The target was an HRDC domain-containing protein from Brachybacterium.

Target sequence: RGGGRRAGGASRAAETLEPAQRERFEALRAWRTSVAKEKQIPPYMVFSDATLVGIVETAPQSIQQLGAVSGVGAKKLAEYGESVLEALSGADAG

Starting antibody Fv, numbered sequentially along each chain: VH: EVKLQQSGAELVKPGASVKLSCTASGFNLKYYNLHWVKQRPGQGLEWIGRIYALGDVVKYDPKFQGKATITVDMYSNIAYLRLTSLTSEDTAVYYCGRPMLLEERYLWGAGTTVTVSS VL: DIELTQSPSSVPVTLGESVSISCRSSTSLVDSQGVNQLYWFLQRPGQSPQLLIYYASNRASGVSDRFSGSGSGTDFTLRISRVEAGDFGVYYCLQSLANPFTFGSGTKLEIK

Backbone model:
Amino acid sequence: RGGGRRAGGASRAAETLEPAQRERFEALRAWRTSVAKEKQIPPYMVFSDATLVGIVETAPQSIQQLGAVSGVGAKKLAEYGESVLEALSGADAG
Amino acid sequence: EVKLQQSGAELVKPGASVKLSCTASGFNLKYYNLHWVKQRPGQGLEWIGRIYALGDVVKYDPKFQGKATITVDMYSNIAYLRLTSLTSEDTAVYYCGRPMLLEERYLWGAGTTVTVSS
Amino acid sequence: DIELTQSPSSVPVTLGESVSISCRSSTSLVDSQGVNQLYWFLQRPGQSPQLLIYYASNRASGVSDRFSGSGSGTDFTLRISRVEAGDFGVYYCLQSLANPFTFGSGTKLEIK
Repeated sequence: RGGGRRAGGASRAAETLEPAQRERFEALRAWRTSVAKEKQIPPYMVFSDATLVGIVETAPQSIQQLGAVSGVGAKKLAEYGESVLEALSGADAG
Repeated sequence: EVKLQQSGAELVKPGASVKLSCTASGFNLKYYNLHWVKQRPGQGLEWIGRIYALGDVVKYDPKFQGKATITVDMYSNIAYLRLTSLTSEDTAVYYCGRPMLLEERYLWGAGTTVTVSS
Repeated sequence: DIELTQSPSSVPVTLGESVSISCRSSTSLVDSQGVNQLYWFLQRPGQSPQLLIYYASNRASGVSDRFSGSGSGTDFTLRISRVEAGDFGVYYCLQSLANPFTFGSGTKLEIK
């Protein structure tokens, strides 16, 4: 099943997320869309939805914690890690 | 080179408004939280607020609600701090800054001095 | 708001001595991942702040190992060994756990 446009940006991978986690997941999807557009690559080449769910569920607060998430390899950590953490922090009610 | 360049000193009269700028180079500002900090002469640091432009999120210390407005122009990569209804209490140096987590440092502008004088 | 109380407010120090600076928080700064959301900065006269320690105990890039941070929860300490001329200025702690972020009142390190 192709994962083109979706109303509200939700995916099946995100069905288990609590409301606050879903808000952070949507923030990461918006971040991914912006990055993918700038780099002119498909969004999954930035991160898959499954990886974004894993990031939200882990709620990392450091580069090291983020790097432990499945789908976040060394190259993606160096390239995207900081801005991912900023997107999570920016979504916090706080 | 990654840096934050702040606008020059301001000498303004009470009751006026001023808009300070903080230009980001070497990174795209919209992806990061940018913070503003105030320091009165001989006094400590006060956090004013932060903006996350991509998510359209701005947070302020309640003390600065109504006094300060933080914005970002994503096209020019410039953050702004607007201060209104200026009084002598607003005489201070204003810094912009953000954490640089991968580089294990904190990036700061050089500060902009605002002097409110009759 | 989370209050950060620094002590002492100033401390005269002779070059080569060691000194400890305290930052006490009104509430625990430990986040949901077990990380203490506390920074230490040095501001030298006429300069922007410089990050020394992040997350209570990690030295920032390029910061001498003479600086060490310790503590957890509500009580934090910055220790400076063998104080050098470049260490004089005002030290601030900053919490990043909750909005609004808040600074401590500062500790001035000055030549005795």

Every structure and binding outcome described here was computed, and none was measured in an experiment.

Trial 1 made the substitution VH L102→N in CDR-H3, where the leucine had rested against target I63 and E82. The variant was a poorer predicted binder, so the starting design remained the template. Asparagine still reached both residues, but neighbouring VH L101 lost its packing against target E82 and L85, suggesting that the leucine helped seat the loop.

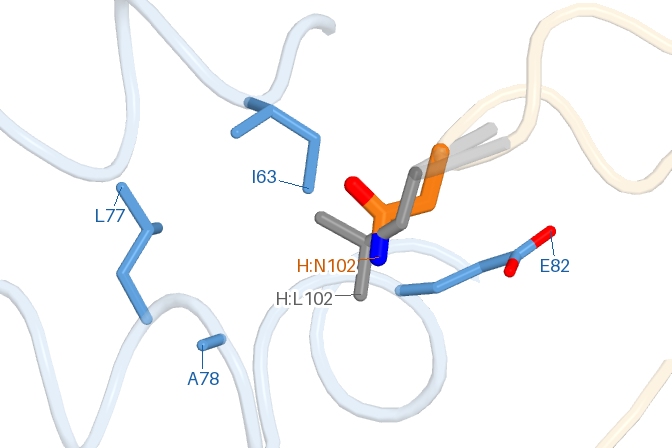
VH L102→N is shown with the old side chain in gray, the new one in orange, and target I63, L77, A78 and E82 in blue. The close-ups each come from a single predicted structure, whose polar contacts are dashed; only those that persist from model to model count as bonds in the text.

Trial 2 tested VH Y52→M in CDR-H2, replacing a tyrosine that lay against target A87 and G90. The substitution was predicted to be highly damaging, and the complex could not be modelled reliably. Such small target residues probably offered a flat patch of helix better suited to a ring than to a flexible chain.

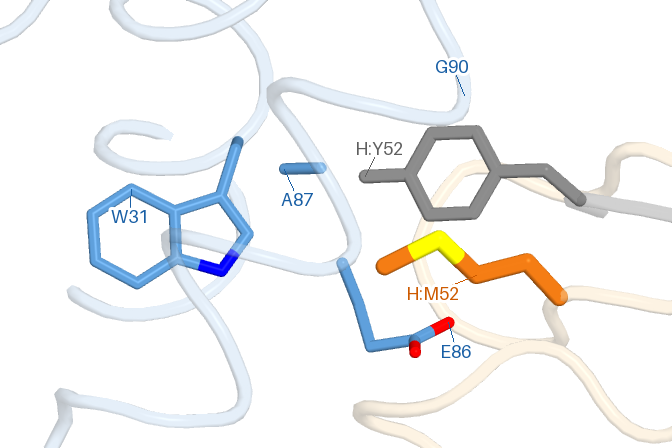
VH Y52→M is shown with target W31, E86, A87 and G90.

Trial 3 introduced VL V35→I in CDR-L1, where the valine only grazed target Q65. The variant outperformed the template in silico and took its place. Isoleucine made equally little contact, but VH K59 gained packing against target A93, and the VH L102 backbone gained a hydrogen bond to target E82. The local contacts did not explain the result, which may have reflected a small shift in docking.

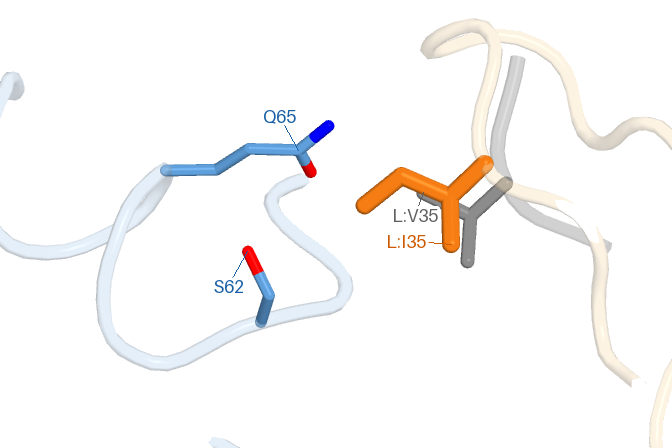
VL V35→I is shown with target S62 and Q65.

Trial 4 combined VH N28→T, Y31→H and L102→S. In CDR-H1, VH N28 had hydrogen-bonded to target E38, while VH Y31 lay across target W31, S34, V35 and E38, bonding to S34 and E38. VH L102 had contacted target I63 and E82. The modelled interaction became much weaker. Threonine and serine retained their partners, but histidine no longer reached target E38. VH L101 lost packing, and VH K59 lost its hydrogen bond to target A93. The smaller side chains at VH 31 and 102 may both have contributed.

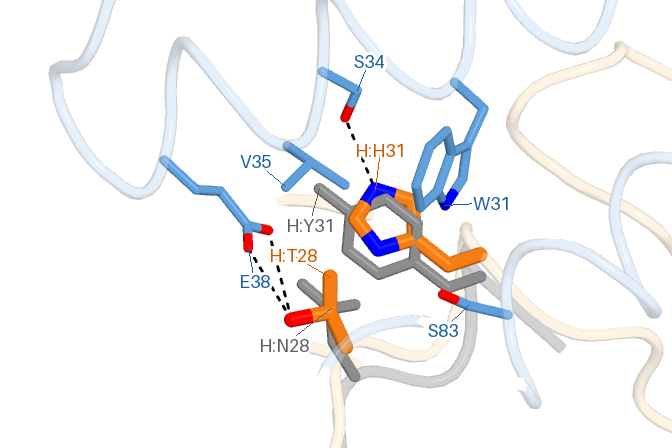
VH Y31→H and N28→T are shown with target W31, S34, V35, E38 and S83.

Trial 5 brought together VH Y31→N, Y32→T and V57→A. The first tyrosine had covered the patch around target W31, and the second had rested on target E82, S83 and E86. The valine, in CDR-H2, just brushed target G90. This set was predicted to be strongly deleterious, and no dependable binding mode emerged. Removing adjacent aromatic rings from CDR-H1 was a plausible cause.

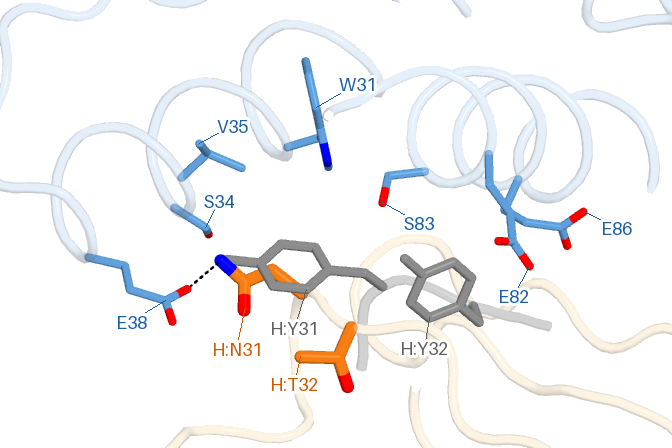
VH Y31→N and Y32→T are shown with target W31, S34, V35, E38, E82, S83 and E86.

Trial 6 placed VH P99→D in CDR-H3, where the proline made only glancing contact with target E82 and E86. The variant underperformed badly in silico, and its placement was uncertain. Aspartate may have been repelled by those glutamates, or the loop may have needed proline's rigidity.

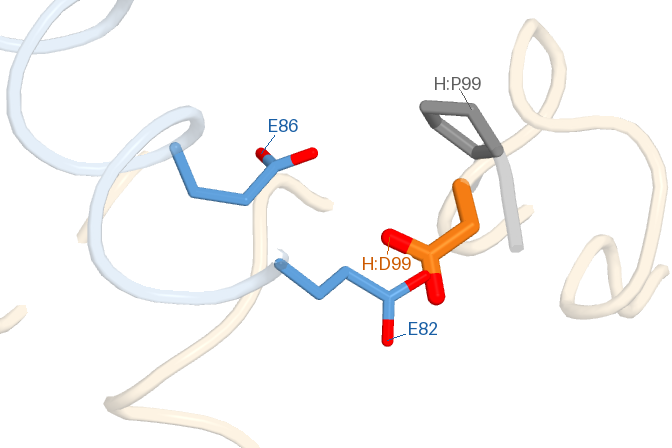
VH P99→D is overlaid on the template's pose beside target E82 and E86.

Trial 7 comprised VH Y31→S, R98→H and L102→M. VH R98, in CDR-H3, had formed a salt bridge with target E82. The tyrosine had covered the target W31 patch, and the leucine had met target I63 and E82. The result was a far poorer predicted binder with no trustworthy complex. Losing both the ring and a dependable positive charge probably mattered, although the effects could not be separated.

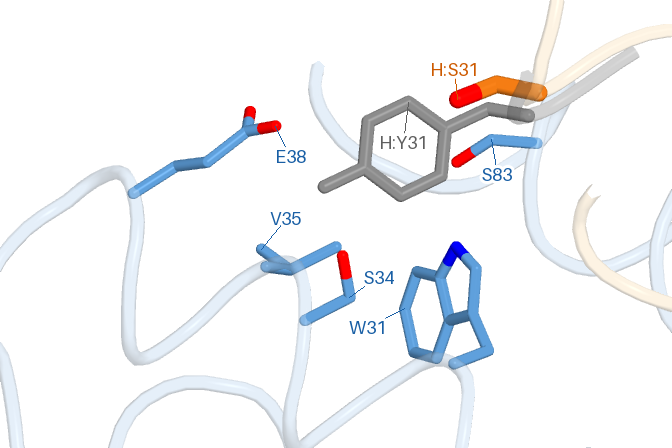
VH Y31→S is overlaid on the template's pose beside target W31, S34, V35, E38 and S83.

Trial 8 made VH R98→N alone, replacing the arginine paired with target E82. It was predicted to be severely damaging, and the new contacts could not be assigned. A short, neutral amide could not form a salt bridge, which suggested that this acidic part of the target called for arginine's charge and reach.

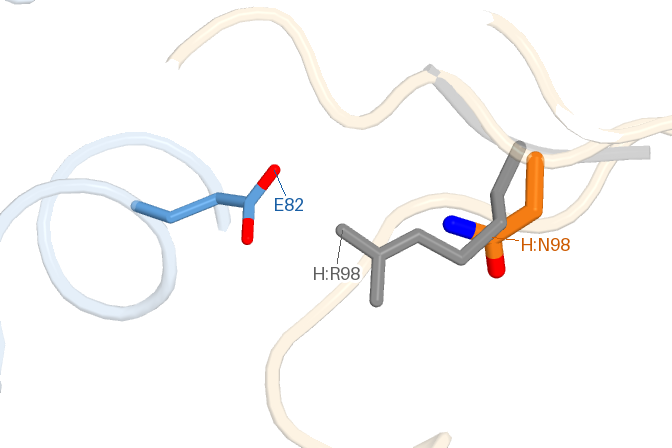
VH R98→N is overlaid on the template's pose beside target E82.

Trial 9 joined VH Y32→N and R98→Q with VL I35→F. The tyrosine had lain over target E82, S83 and E86, the arginine had paired with E82, and the isoleucine had skimmed target Q65. The modelled interaction weakened sharply, leaving no reliable pose. Loss of the salt bridge could have been enough, given trial 8, so little could be inferred about the other substitutions.

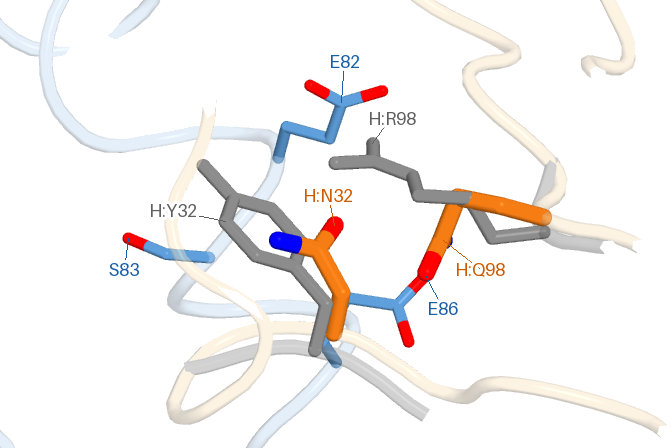
VH Y32→N and R98→Q are overlaid on the template's pose beside target E82, S83 and E86.

Trial 10 tested VH Y32→F and V57→F with VL Y55→D. VH Y32 had covered target E82, S83 and E86, and VH V57 had lightly touched target G90. VL Y55, in CDR-L2, had hydrogen-bonded to the backbone of target Q61. The combination was predicted to be highly deleterious and could not be placed with confidence. Crowding at VH 57, or a lost hydrogen bond and added negative charge at VL 55, were possible causes.

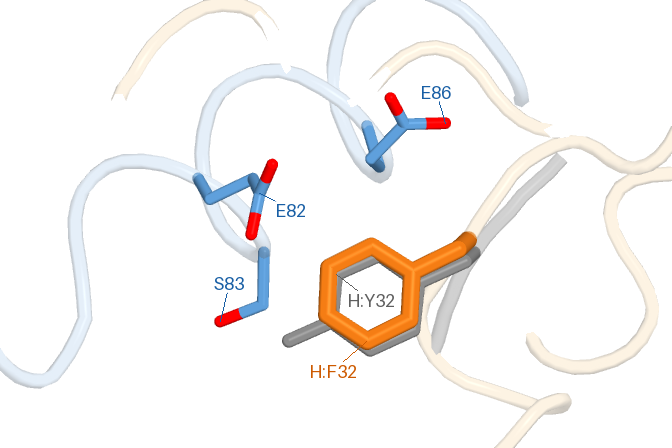
VH Y32→F is overlaid on the template's pose beside target E82, S83 and E86.

Trial 11 used VH Y32→R to replace the ring lying on target E82, S83 and E86. The variant underperformed the template in silico. Arginine formed a salt bridge with target E82 but lost the packing on S83, and VH E103 ended up near the like-charged target E82. The contacts gained in trial 3 also disappeared. The new charge pair apparently did not make up for the ring's fit.

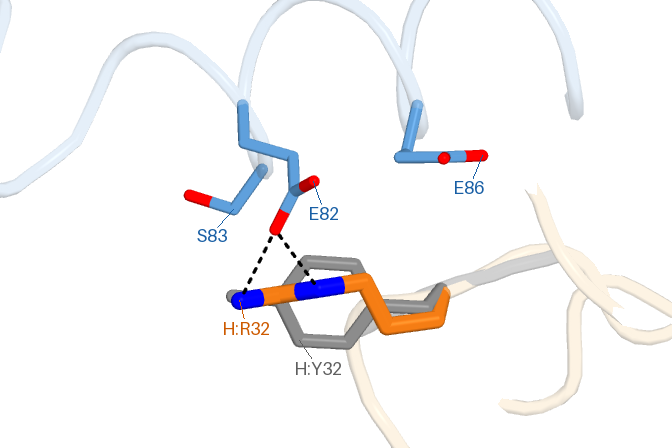
VH Y32→R is shown with target E82, S83 and E86.

Trial 12 combined VH Y32→F, G55→L and L101→Y. The tyrosine had rested on target E82, S83 and E86, while the glycine, in CDR-H2, had no consistent partner. The leucine had packed against target I63, E82 and L85, with a backbone hydrogen bond to E82. The modelled interaction grew stronger, and this variant became the template.

VH F32 kept the same packing, suggesting that the hydroxyl was dispensable, and VH L55 reached target A27. VH Y101 preserved the leucine's contacts and added packing and a hydrogen bond with target E86. Meanwhile, VH L54 stopped packing against target S34, as did VL D31 against target Q61. The added contact surface probably outweighed those losses, but no single substitution could be credited.

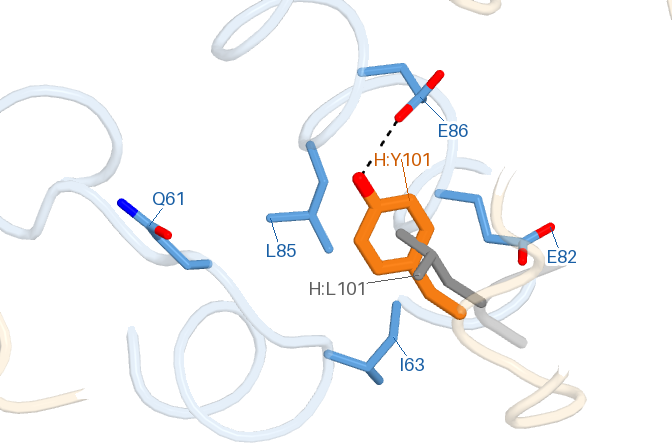
VH L101→Y is shown with target Q61, I63, E82, L85 and E86.

Trial 13 made VH F32→Y, L54→N and P99→A. The phenylalanine had covered target E82, S83 and E86, the leucine had leaned on target W31, and the proline had grazed target E86. This was a much poorer predicted binder. Contacts at VH 32 and 99 were unchanged, but asparagine traded the tryptophan packing for a hydrogen bond to target S34. VH K30 and Y31 both lost their bonds to that serine, and VH K30 lost its salt bridge to target E38, although VH N33 gained a bond to target S89. Asparagine may have disrupted the CDR-H1 network, but it was not tested alone.

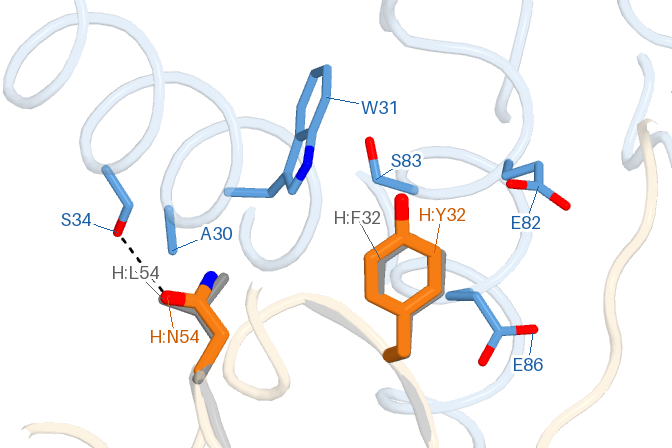
VH F32→Y and L54→N are shown with target A30, W31, S34, E82, S83 and E86.

Trial 14 introduced VH F32→Q at the ring covering target E82, S83 and E86. The substitution was predicted to be deleterious. Glutamine kept only a faint contact with target E86, and VH N28 lost its hydrogen bond to target E38. As with arginine, a flexible polar chain seemed a poor stand-in for a broad aromatic face.

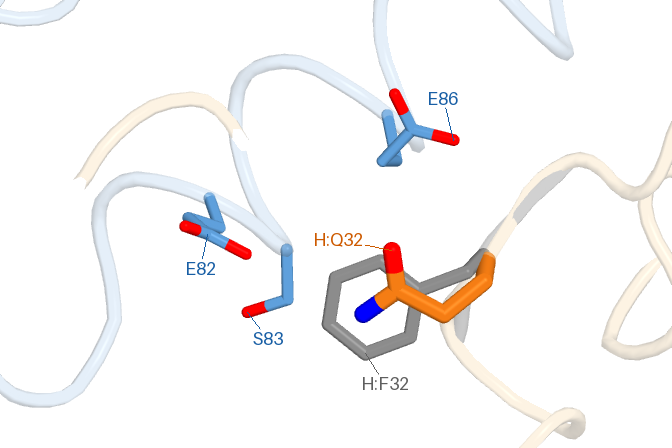
VH F32→Q is shown with target E82, S83 and E86.

Trial 15 tested VH Y52→N, where the tyrosine in this template lay along target E86, A87 and G90. The variant underperformed by a wide margin in silico and gave no credible pose. Neither nonpolar methionine nor polar asparagine had been tolerated, which pointed to the ring's shape as the likely requirement.

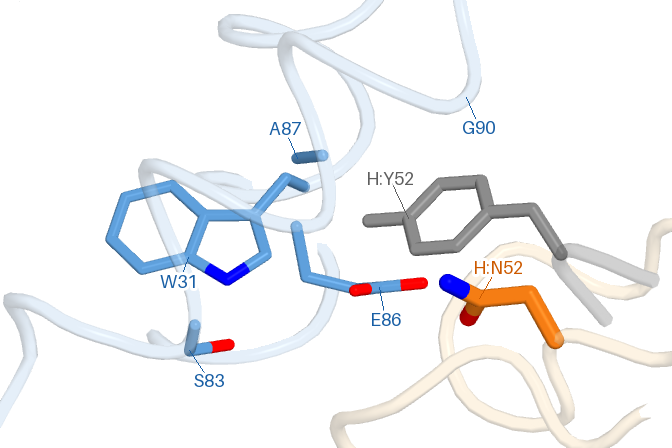
VH Y52→N is shown with target W31, S83, E86, A87 and G90.

Trial 16 isolated VH Y31→N, replacing the tyrosine that packed against target W31, S34, V35 and E38 and hydrogen-bonded to S34 and E38. The modelled interaction became far weaker. Asparagine merely brushed target W31, S83 and E86. It was probably too short to fill the patch or reach the tyrosine's polar partners, consistent with the earlier combinations that removed this residue.

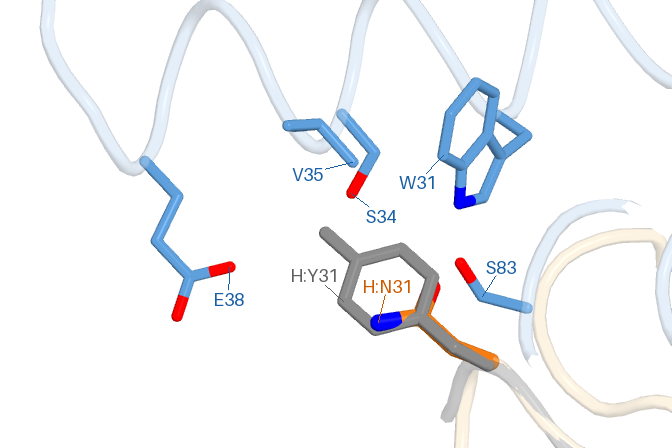
VH Y31→N is shown with target W31, S34, V35, E38 and S83.

Trial 17 made VH N33→L in CDR-H1, where the asparagine had hydrogen-bonded to target E86 through both its side chain and its backbone. The change was predicted to be damaging. Leucine kept the backbone bond and packed against target E86, S89 and G90, but the side-chain bonds vanished, as did one between VL Q37 and target Q61. Nonpolar contact apparently could not replace the amide's hydrogen bonds.

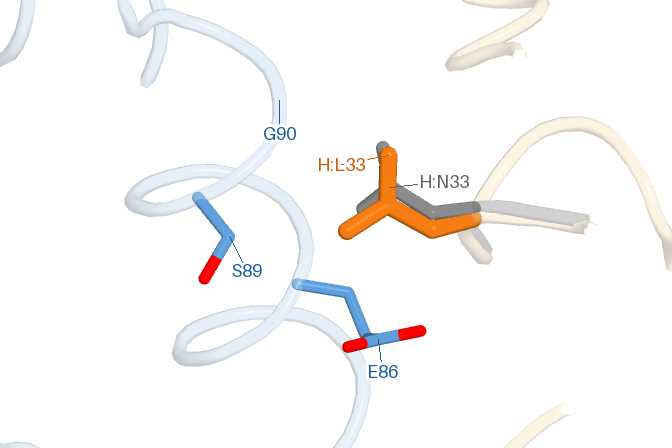
VH N33→L is shown with target E86, S89 and G90.

The best design overall was the template from trial 12, carrying VL V35→I with VH Y32→F, G55→L and L101→Y. It was a far better predicted binder than the starting design, and its interface was modelled with confidence.

Final design: VH: EVKLQQSGAELVKPGASVKLSCTASGFNLKYFNLHWVKQRPGQGLEWIGRIYALLDVVKYDPKFQGKATITVDMYSNIAYLRLTSLTSEDTAVYYCGRPMYLEERYLWGAGTTVTVSS VL: DIELTQSPSSVPVTLGESVSISCRSSTSLVDSQGINQLYWFLQRPGQSPQLLIYYASNRASGVSDRFSGSGSGTDFTLRISRVEAGDFGVYYCLQSLANPFTFGSGTKLEIK

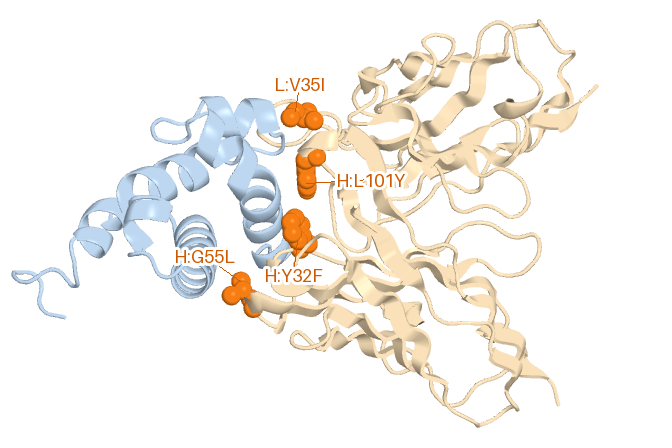
The whole final complex is shown with the target in pale blue, the binder in pale orange, and the side chains that differ from the start as orange spheres.

Overall, the predictions favored aromatic rings laid against the target's helices, supported by specific polar contacts. The clearest preferences were for tyrosine at VH 31 between target W31 and E38, tyrosine at VH 52 over target A87 and G90, and arginine at VH 98 opposite target E82. VH 32 suited phenylalanine or tyrosine, VH 33 an amide bonding to target E86, and VH 102 a leucine beside target I63. Isoleucine was preferred to valine at VL 35, while tyrosine at VH 101 and leucine at VH 55 were favored as part of a set. Less direct evidence supported keeping VH L54 against target W31 and VH K30 paired with target E38.

The predictions disfavored exchanging the rings at VH 31, 32 and 52 for small or flexible side chains, removing the charge at VH 98, and placing an acid at VH 99 near target E82 and E86. A new salt bridge or extra packing brought no predicted advantage when it cost a well-seated ring or established hydrogen bonds.